The binder covers a mixed surface on its target, a TGS domain-containing protein: an exposed strand edge, a largely hydrophobic patch where strands meet helices, and the loops on either side. In the starting design, the binder's fifth strand pairs with that edge while its helix lies across the patch.

Target sequence: MGLVPDSALDVLIKKSYELLGLITFFTTGADETRAWTLKKGMTAPQAGGAIHSDFEKKFIKAEVINWQTLSEAGPPRLGEAGGFSQAKEKGLLRIEGKEYIIQDGDVIVIKHGV

Starting binder: QDRRQRFDLYLPSGGRVRVQLVQRPDGTTVVYAESERGRRVIITVRDNDVVARWLRDGDPRPPRLDPSRPPEFNLNDPNIRKIIMLLVLFLPAQ

The predicted pose of the binder on its target:
Amino acid sequence: MGLVPDSALDVLIKKSYELLGLITFFTTGADETRAWTLKKGMTAPQAGGAIHSDFEKKFIKAEVINWQTLSEAGPPRLGEAGGFSQAKEKGLLRIEGKEYIIQDGDVIVIKHGV
Amino acid sequence: QDRRQRFDLYLPSGGRVRVQLVQRPDGTTVVYAESERGRRVIITVRDNDVVARWLRDGDPRPPRLDPSRPPEFNLNDPNIRKIIMLLVLFLPAQ
């Protein structure tokens, strides 16, 4: 028999994350969307460093949107993951700098130097 | 010797998603999800690496479940939250 995990499971997992001081954020690209675990209180460059070691030092800015806001922007287009292009067209992305603290549920794209 | 579980997930938007979890012996978990509209997502979990993409026509179909075997998946796994959030991102209500 299957389970119905949408309410009880979400509360348990969220409670465990709060006790450990952890948050979840996402990166999205043309083919895939990845979920990452990050210690609460880390900046956007530090999150970039978790993705790739060069991104912290080469950080320029982050494009940011909350995961629920992104899901409400419309279904992703075929061949795109996560719907980020639709959110960008609708002006829903925030531009954040190096002092921004990554929040639980952030979907981000790090813009970095070459 | 994969471990398999199927369940229906009711998204916050009210949509129903049919989910099948396959846990492989190497520790990889593969999640197949299909919305009522027929959109299909595959999520792979290896260690803490959780990645979602659209299921493509050439991708393997999810294996059949044996309903006589009880589920053995750990539902307290922190990756379950990541999986649910990715399903909401790919399979929004409508």

Nothing here is measured in a lab: the structures are computed, and so is the verdict on every swap. Each mutant is made from the current lead, the best design so far, and is compared with it. All swaps are in the binder.

## Mutant 1: position 10

What does glutamate in place of Tyr10 do in the first strand?

Result: Predicted affinity increases, and Glu10 is carried forward. Tyrosine only grazes target Val4 and Asp6, and glutamate only grazes Asp6. Such faint contacts do not explain the gain.

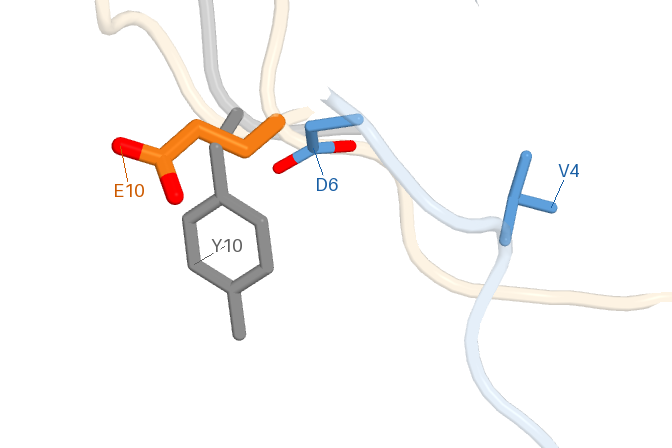
Glutamate in place of Tyr10 near target Val4 and Asp6, with the old side chain gray, the new one orange and target residues blue. The close-ups each come from a single predicted structure, whose polar contacts are dashed; the text counts only contacts that most of the models share.

## Mutant 2: position 82

How does the helix respond to asparagine in place of Lys82?

Result: The mutant ranks far worse. Lysine rests against target Ala35 and hydrogen-bonds to Thr37. Asparagine keeps the Ala35 contact but bonds to target Thr24, while binder Trp54 loses its packing against target Leu78. Lysine's reach to Thr37 probably matters, and the shorter amide's new bond seems a poor substitute.

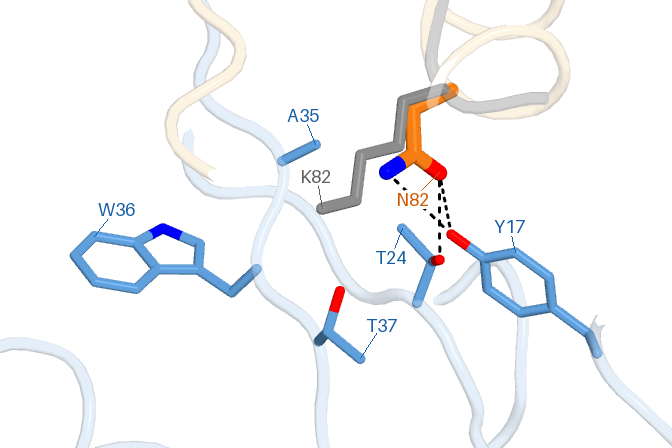
Asparagine in place of Lys82, with target Thr24, Ala35 and Thr37.

## Mutant 3: position 89

Further along the helix, what follows from phenylalanine in place of Leu89?

Result: This swap is predicted to weaken binding greatly. Leucine nestles among target Phe26, Trp67, Leu70 and Val107. Phenylalanine keeps only Leu70 of these and adds target Gly82, and the binder shifts on the target. Both residues are hydrophobic, so the likely trouble is the ring's size and shape.

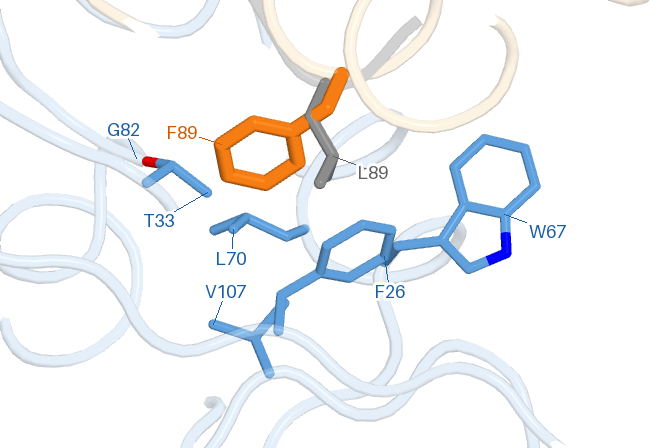
Phenylalanine in place of Leu89, with target Phe26, Trp67, Leu70, Gly82 and Val107.

## Mutant 4: position 85

What about tyrosine in place of Met85, one helical turn earlier?

Result: Predicted affinity decreases sharply. Tyrosine retains methionine's contacts with target Phe26 and Trp67, adds Thr24 and Asp104, and hydrogen-bonds to Asp104. However, binder Arg81 loses its hydrogen bond to Thr24. The rigid ring may intrude on the arginine's partners where flexible methionine leaves room, so added contacts need not mean a better design.

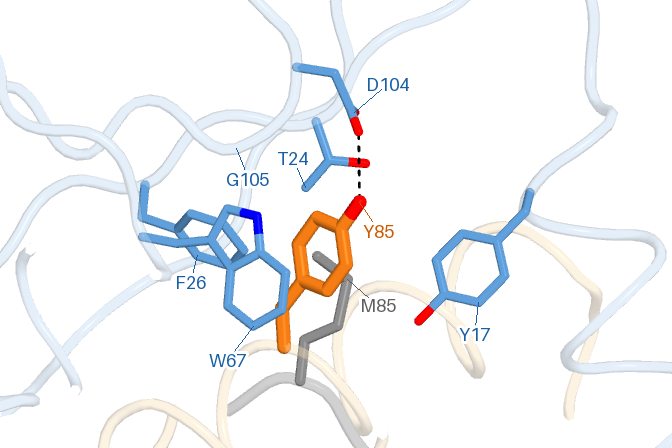
Tyrosine in place of Met85, with target Thr24, Phe26, Trp67 and Asp104.

## Mutant 5: position 81

What happens with alanine in place of Arg81, also in the helix?

Result: The swap is expected to hurt. Arginine lies against target Ile13 and Tyr17, hydrogen-bonds to Thr24 and forms a salt bridge with Asp104. Alanine keeps no lasting contact, presumably because it lacks both the long stem and the charged tip.

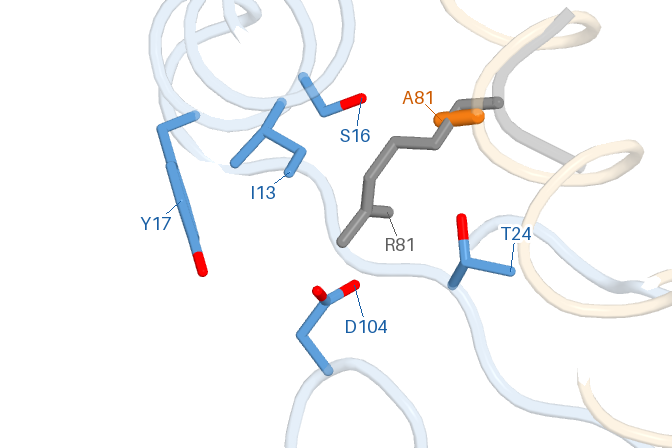
Alanine in place of Arg81, with target Ile13, Tyr17, Thr24 and Asp104.

## Mutant 6: positions 54 and 88

How do methionine in place of Trp54, in the fifth strand, and proline in place of Val88, in the helix, fare together?

Result: The pair ranks worse. Tryptophan sits against target Pro76 and Leu78 and hydrogen-bonds to the Glu80 backbone, whereas methionine just brushes Gly79. Proline keeps valine's contact with target Trp67. Binder Val50 and Leu89 gain packing against target Ala35 and Ala81, respectively. The lost ring or proline's strain on the helix could be responsible, but this mutant cannot separate them.

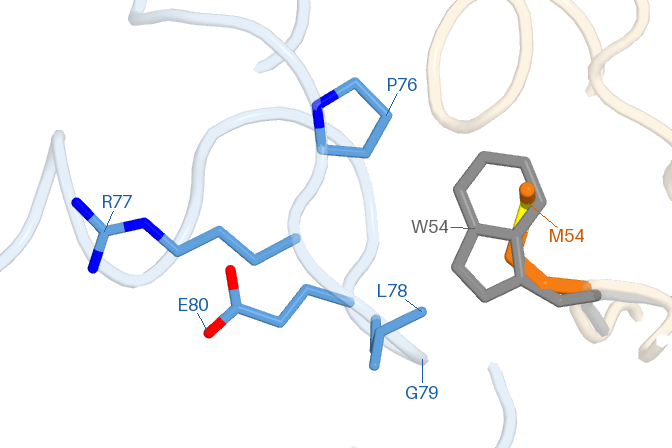
Methionine in place of Trp54, with target Pro76, Leu78, Gly79 and Glu80.

## Mutant 7: position 51

What does aspartate in place of Val51 do in the fifth strand?

Result: Predicted affinity decreases steeply. Valine lies against target Glu32 and Arg34. With aspartate, the binder cannot be placed reliably, so there are no new contacts to interpret. Repulsion from Glu32 and aspartate's low preference for strands are both plausible causes.

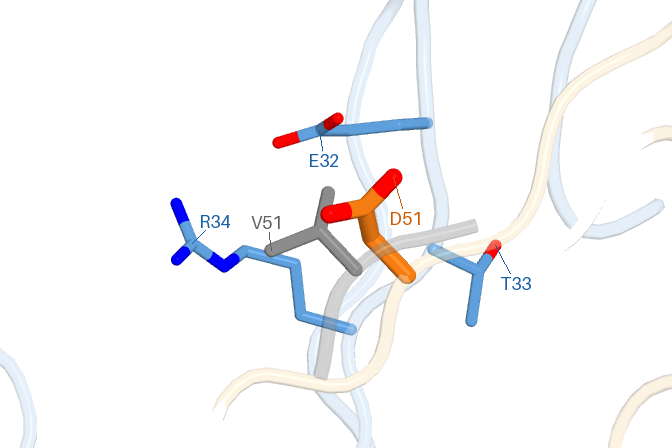
Aspartate in place of Val51, with target Glu32, Thr33 and Arg34.

## Mutant 8: position 78

Near the start of the helix, what comes of leucine in place of Pro78?

Result: The swap is predicted to strengthen binding, and it joins Glu10 in the current lead. The backbone hydrogen bond to target Tyr17 remains, and leucine adds packing against Tyr17 and Leu22. The longer side chain probably covers hydrophobic surface that proline cannot reach.

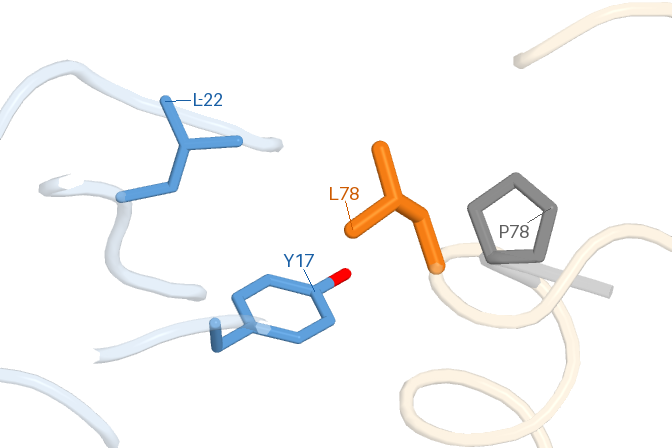
Leucine in place of Pro78, with target Tyr17 and Leu22.

## Mutant 9: position 86

What is the effect of tyrosine in place of Leu86 in the helix?

Result: The design ranks much worse. Leucine fits against target Phe26 and Thr33, while tyrosine yields no dependable arrangement of the complex. The space may be too tight for a large ring with a polar tip.

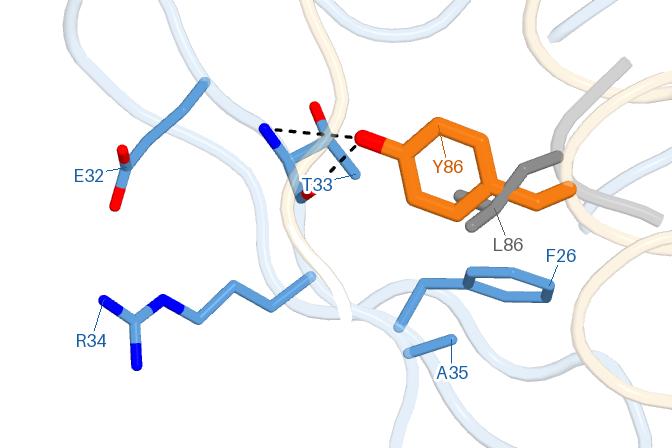
Tyrosine in place of Leu86, with target Phe26 and Thr33.

## Mutant 10: position 81

How does the helix fare with valine in place of Arg81?

Result: This is expected to hurt badly. Valine touches target Tyr17 but gives up Ile13, Thr24 and Asp104. Binder Arg39, Ile80 and Met85 also lose packing against target Pro76, Ile13 and Thr24, respectively. A short hydrophobic group apparently cannot stand in for arginine, and valine's branching, awkward in helices, may add to the cost.

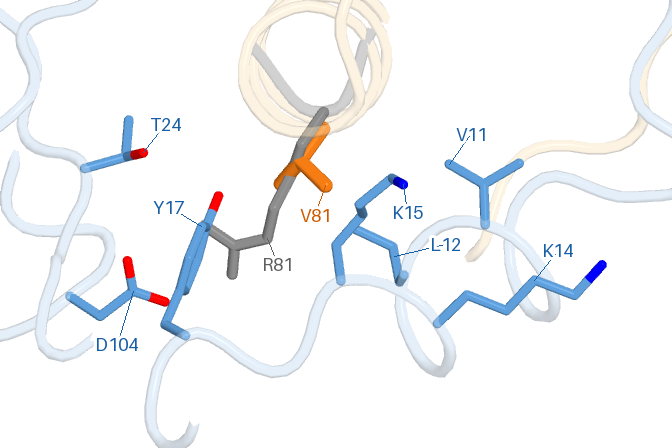
Valine in place of Arg81, with target Tyr17, Thr24 and Asp104.

## Mutant 11: position 39

In the fourth strand, what does isoleucine in place of Arg39 do?

Result: Predicted affinity decreases. Arginine leans on Pro76 in a target loop, while isoleucine makes no sustained contact. It is probably too short to span the gap.

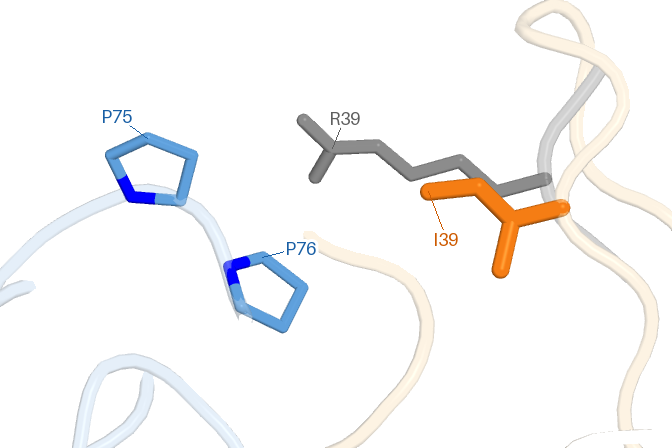
Isoleucine in place of Arg39, with target Pro75 and Pro76.

## Mutant 12: positions 73 and 84

What about methionine in place of Phe73, in a loop, with asparagine in place of Ile84, in the helix?

Result: Together they are predicted to weaken binding. Neither original residue holds a contact with the target, nor does Met73, and Asn84 only skims target Gly2 and Leu3. Binder Phe7 and Leu21 gain packing against target Leu3, and binder Leu9 against target Val4. These contacts leave the decline unexplained, though either swap might disturb the binder's own core.

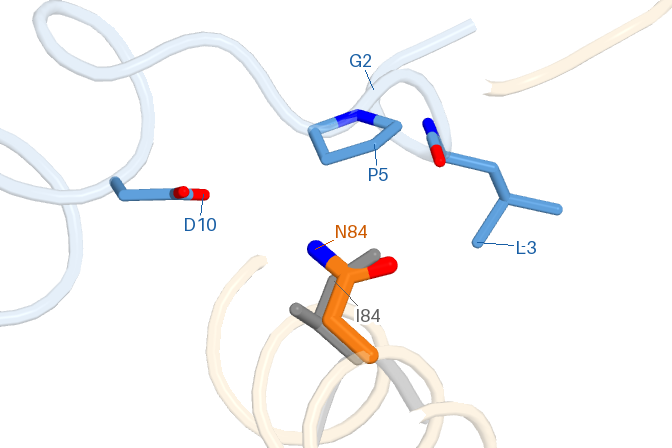
Asparagine in place of Ile84, with target Gly2 and Leu3.

## Mutant 13: position 92

In the loop after the helix, what follows from tyrosine in place of Pro92?

Result: Predicted affinity is about unchanged, and the current lead stays. Tyrosine trades proline's contact with target Pro76 for Ser71 and Glu72. Binder Trp54 moves its packing and hydrogen bond from target Gly79 and Glu80 to Pro75 and Pro76. Binder Phe7 gains target Leu3, and binder Arg39 loses Pro76. The gains and losses may cancel.

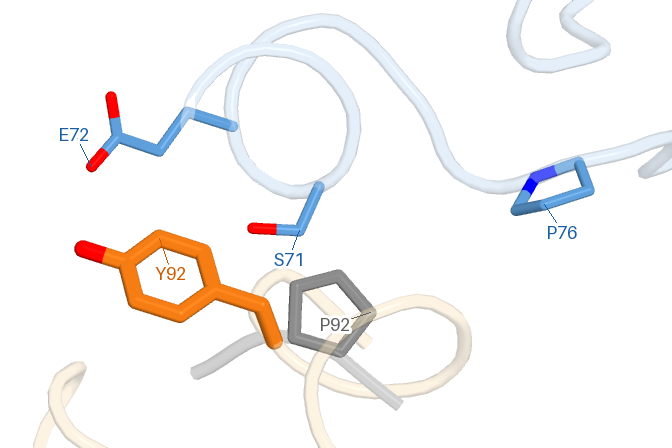
Tyrosine in place of Pro92, with target Ser71, Glu72 and Pro76.

## Mutant 14: positions 6 and 55

What happens with glutamate in place of Arg6, in the first strand, and alanine in place of Leu55, in a loop?

Result: The mutant ranks better, and both swaps enter the current lead. Neither position has a lasting contact with the target before or after. Binder Arg56 loses a salt bridge with target Asp31, and binder Leu78 loses its packing against target Leu22. The contacts do not account for the improvement, and neither swap can be credited alone.

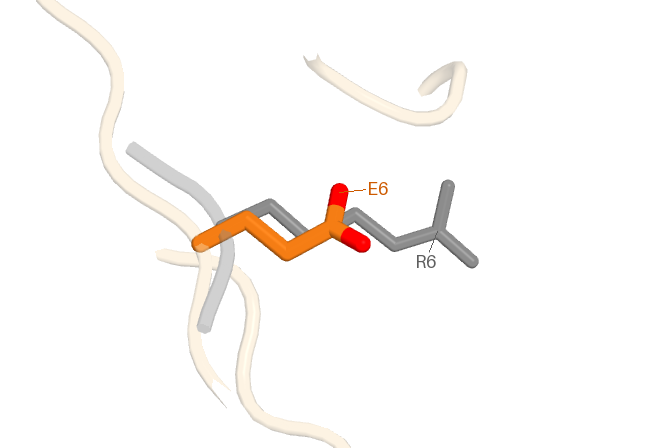
Glutamate in place of Arg6, with no target residue near enough to draw.

## Mutant 15: position 81

What does tyrosine in place of Arg81 do in the helix?

Result: The swap is predicted to weaken binding severely. Tyrosine keeps the packing against target Ile13 and Tyr17 and adds Lys14, but the Thr24 hydrogen bond and Asp104 salt bridge are gone. Alanine and valine lose those same links, which suggests that this position needs arginine's polar tip and that bulk is not enough.

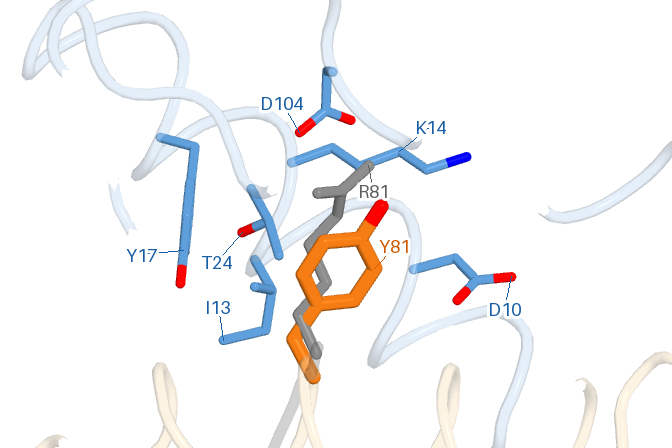
Tyrosine in place of Arg81, with target Ile13, Lys14, Tyr17, Thr24 and Asp104.

## Mutant 16: position 92

How does the loop after the helix respond to glycine in place of Pro92?

Result: The mutant ranks about level with the current lead and is not kept. Proline rests on target Ser71 and Pro76, whereas glycine hardly reaches Ser71. Binder Leu9 gains target Pro5, and binder Leu89 gains Ser71 but loses target Phe26. With tyrosine also neutral, this position seems tolerant.

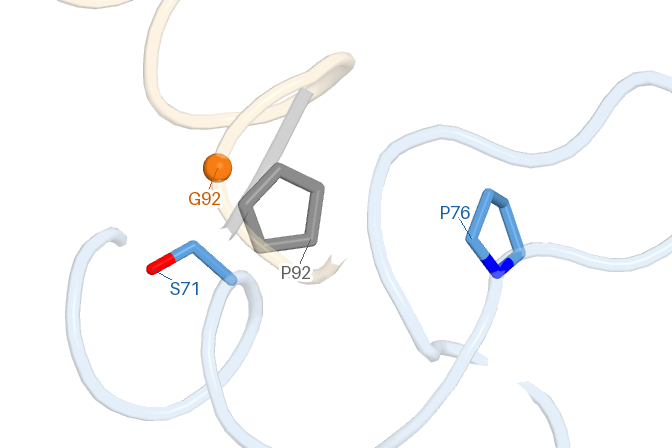
Glycine in place of Pro92, with target Ser71 and Pro76.

## Mutant 17: position 77

At the start of the helix, what comes of serine in place of Asp77?

Result: The swap is expected to make little difference, and Asp77 stays. Aspartate lies against target Ile13, while serine only brushes Ile13 and Ser16. That packing probably contributes little, and both residues suit the beginning of a helix.

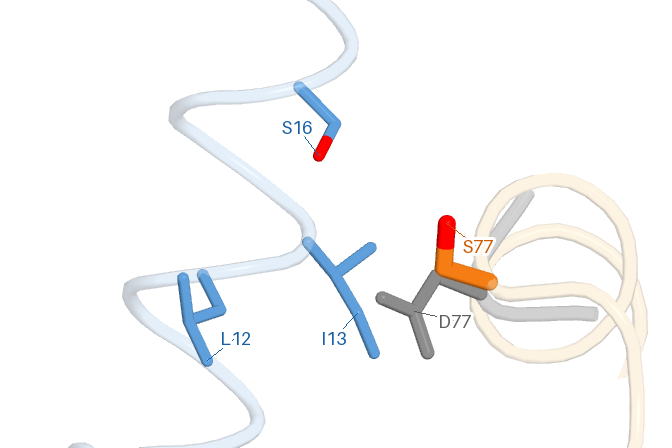
Serine in place of Asp77, with target Leu12, Ile13 and Ser16.

## What this target wants

The best design overall is mutant 14, which ranks far better than the start and has a confidently predicted interface. It carries glutamate in place of both Arg6 and Tyr10, alanine in place of Leu55, and leucine in place of Pro78.

Final binder: QDRRQEFDLELPSGGRVRVQLVQRPDGTTVVYAESERGRRVIITVRDNDVVARWARDGDPRPPRLDPSRPPEFNLNDLNIRKIIMLLVLFLPAQ

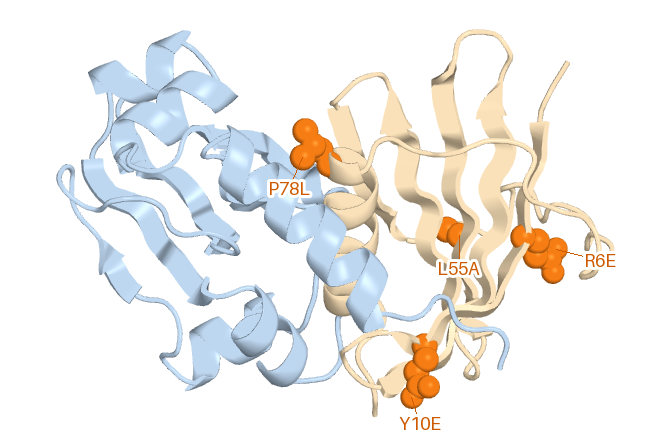
The final complex, with the target pale blue, the binder pale orange and side chains that differ from the start as orange spheres.

The predictions favor a binder helix that presents nonaromatic hydrophobic side chains, Met85, Leu86 and Leu89, to the patch around target Phe26 and Trp67, with leucine at binder position 78 covering target Tyr17. Beside these they favor long, positively charged residues: binder Arg81 for target Thr24 and Asp104, and binder Lys82 for target Thr37.

In the binder's sheet, they favor a strand paired with the backbone of target Thr33 and Ala35, with valine at position 51. Binder Arg39 and Trp54 reach the loop around target Pro76, although Trp54 is tested only in a double swap. Binder positions 77 and 92 tolerate the swaps tried, and the gains from Glu10 and from Glu6 with Ala55 have no clear explanation in the contacts.

On these predictions, the changes to avoid in the binder are aromatic rings at 85, 86 and 89, aspartate at 51, shorter side chains at 39 and 82, and the loss of arginine at 81.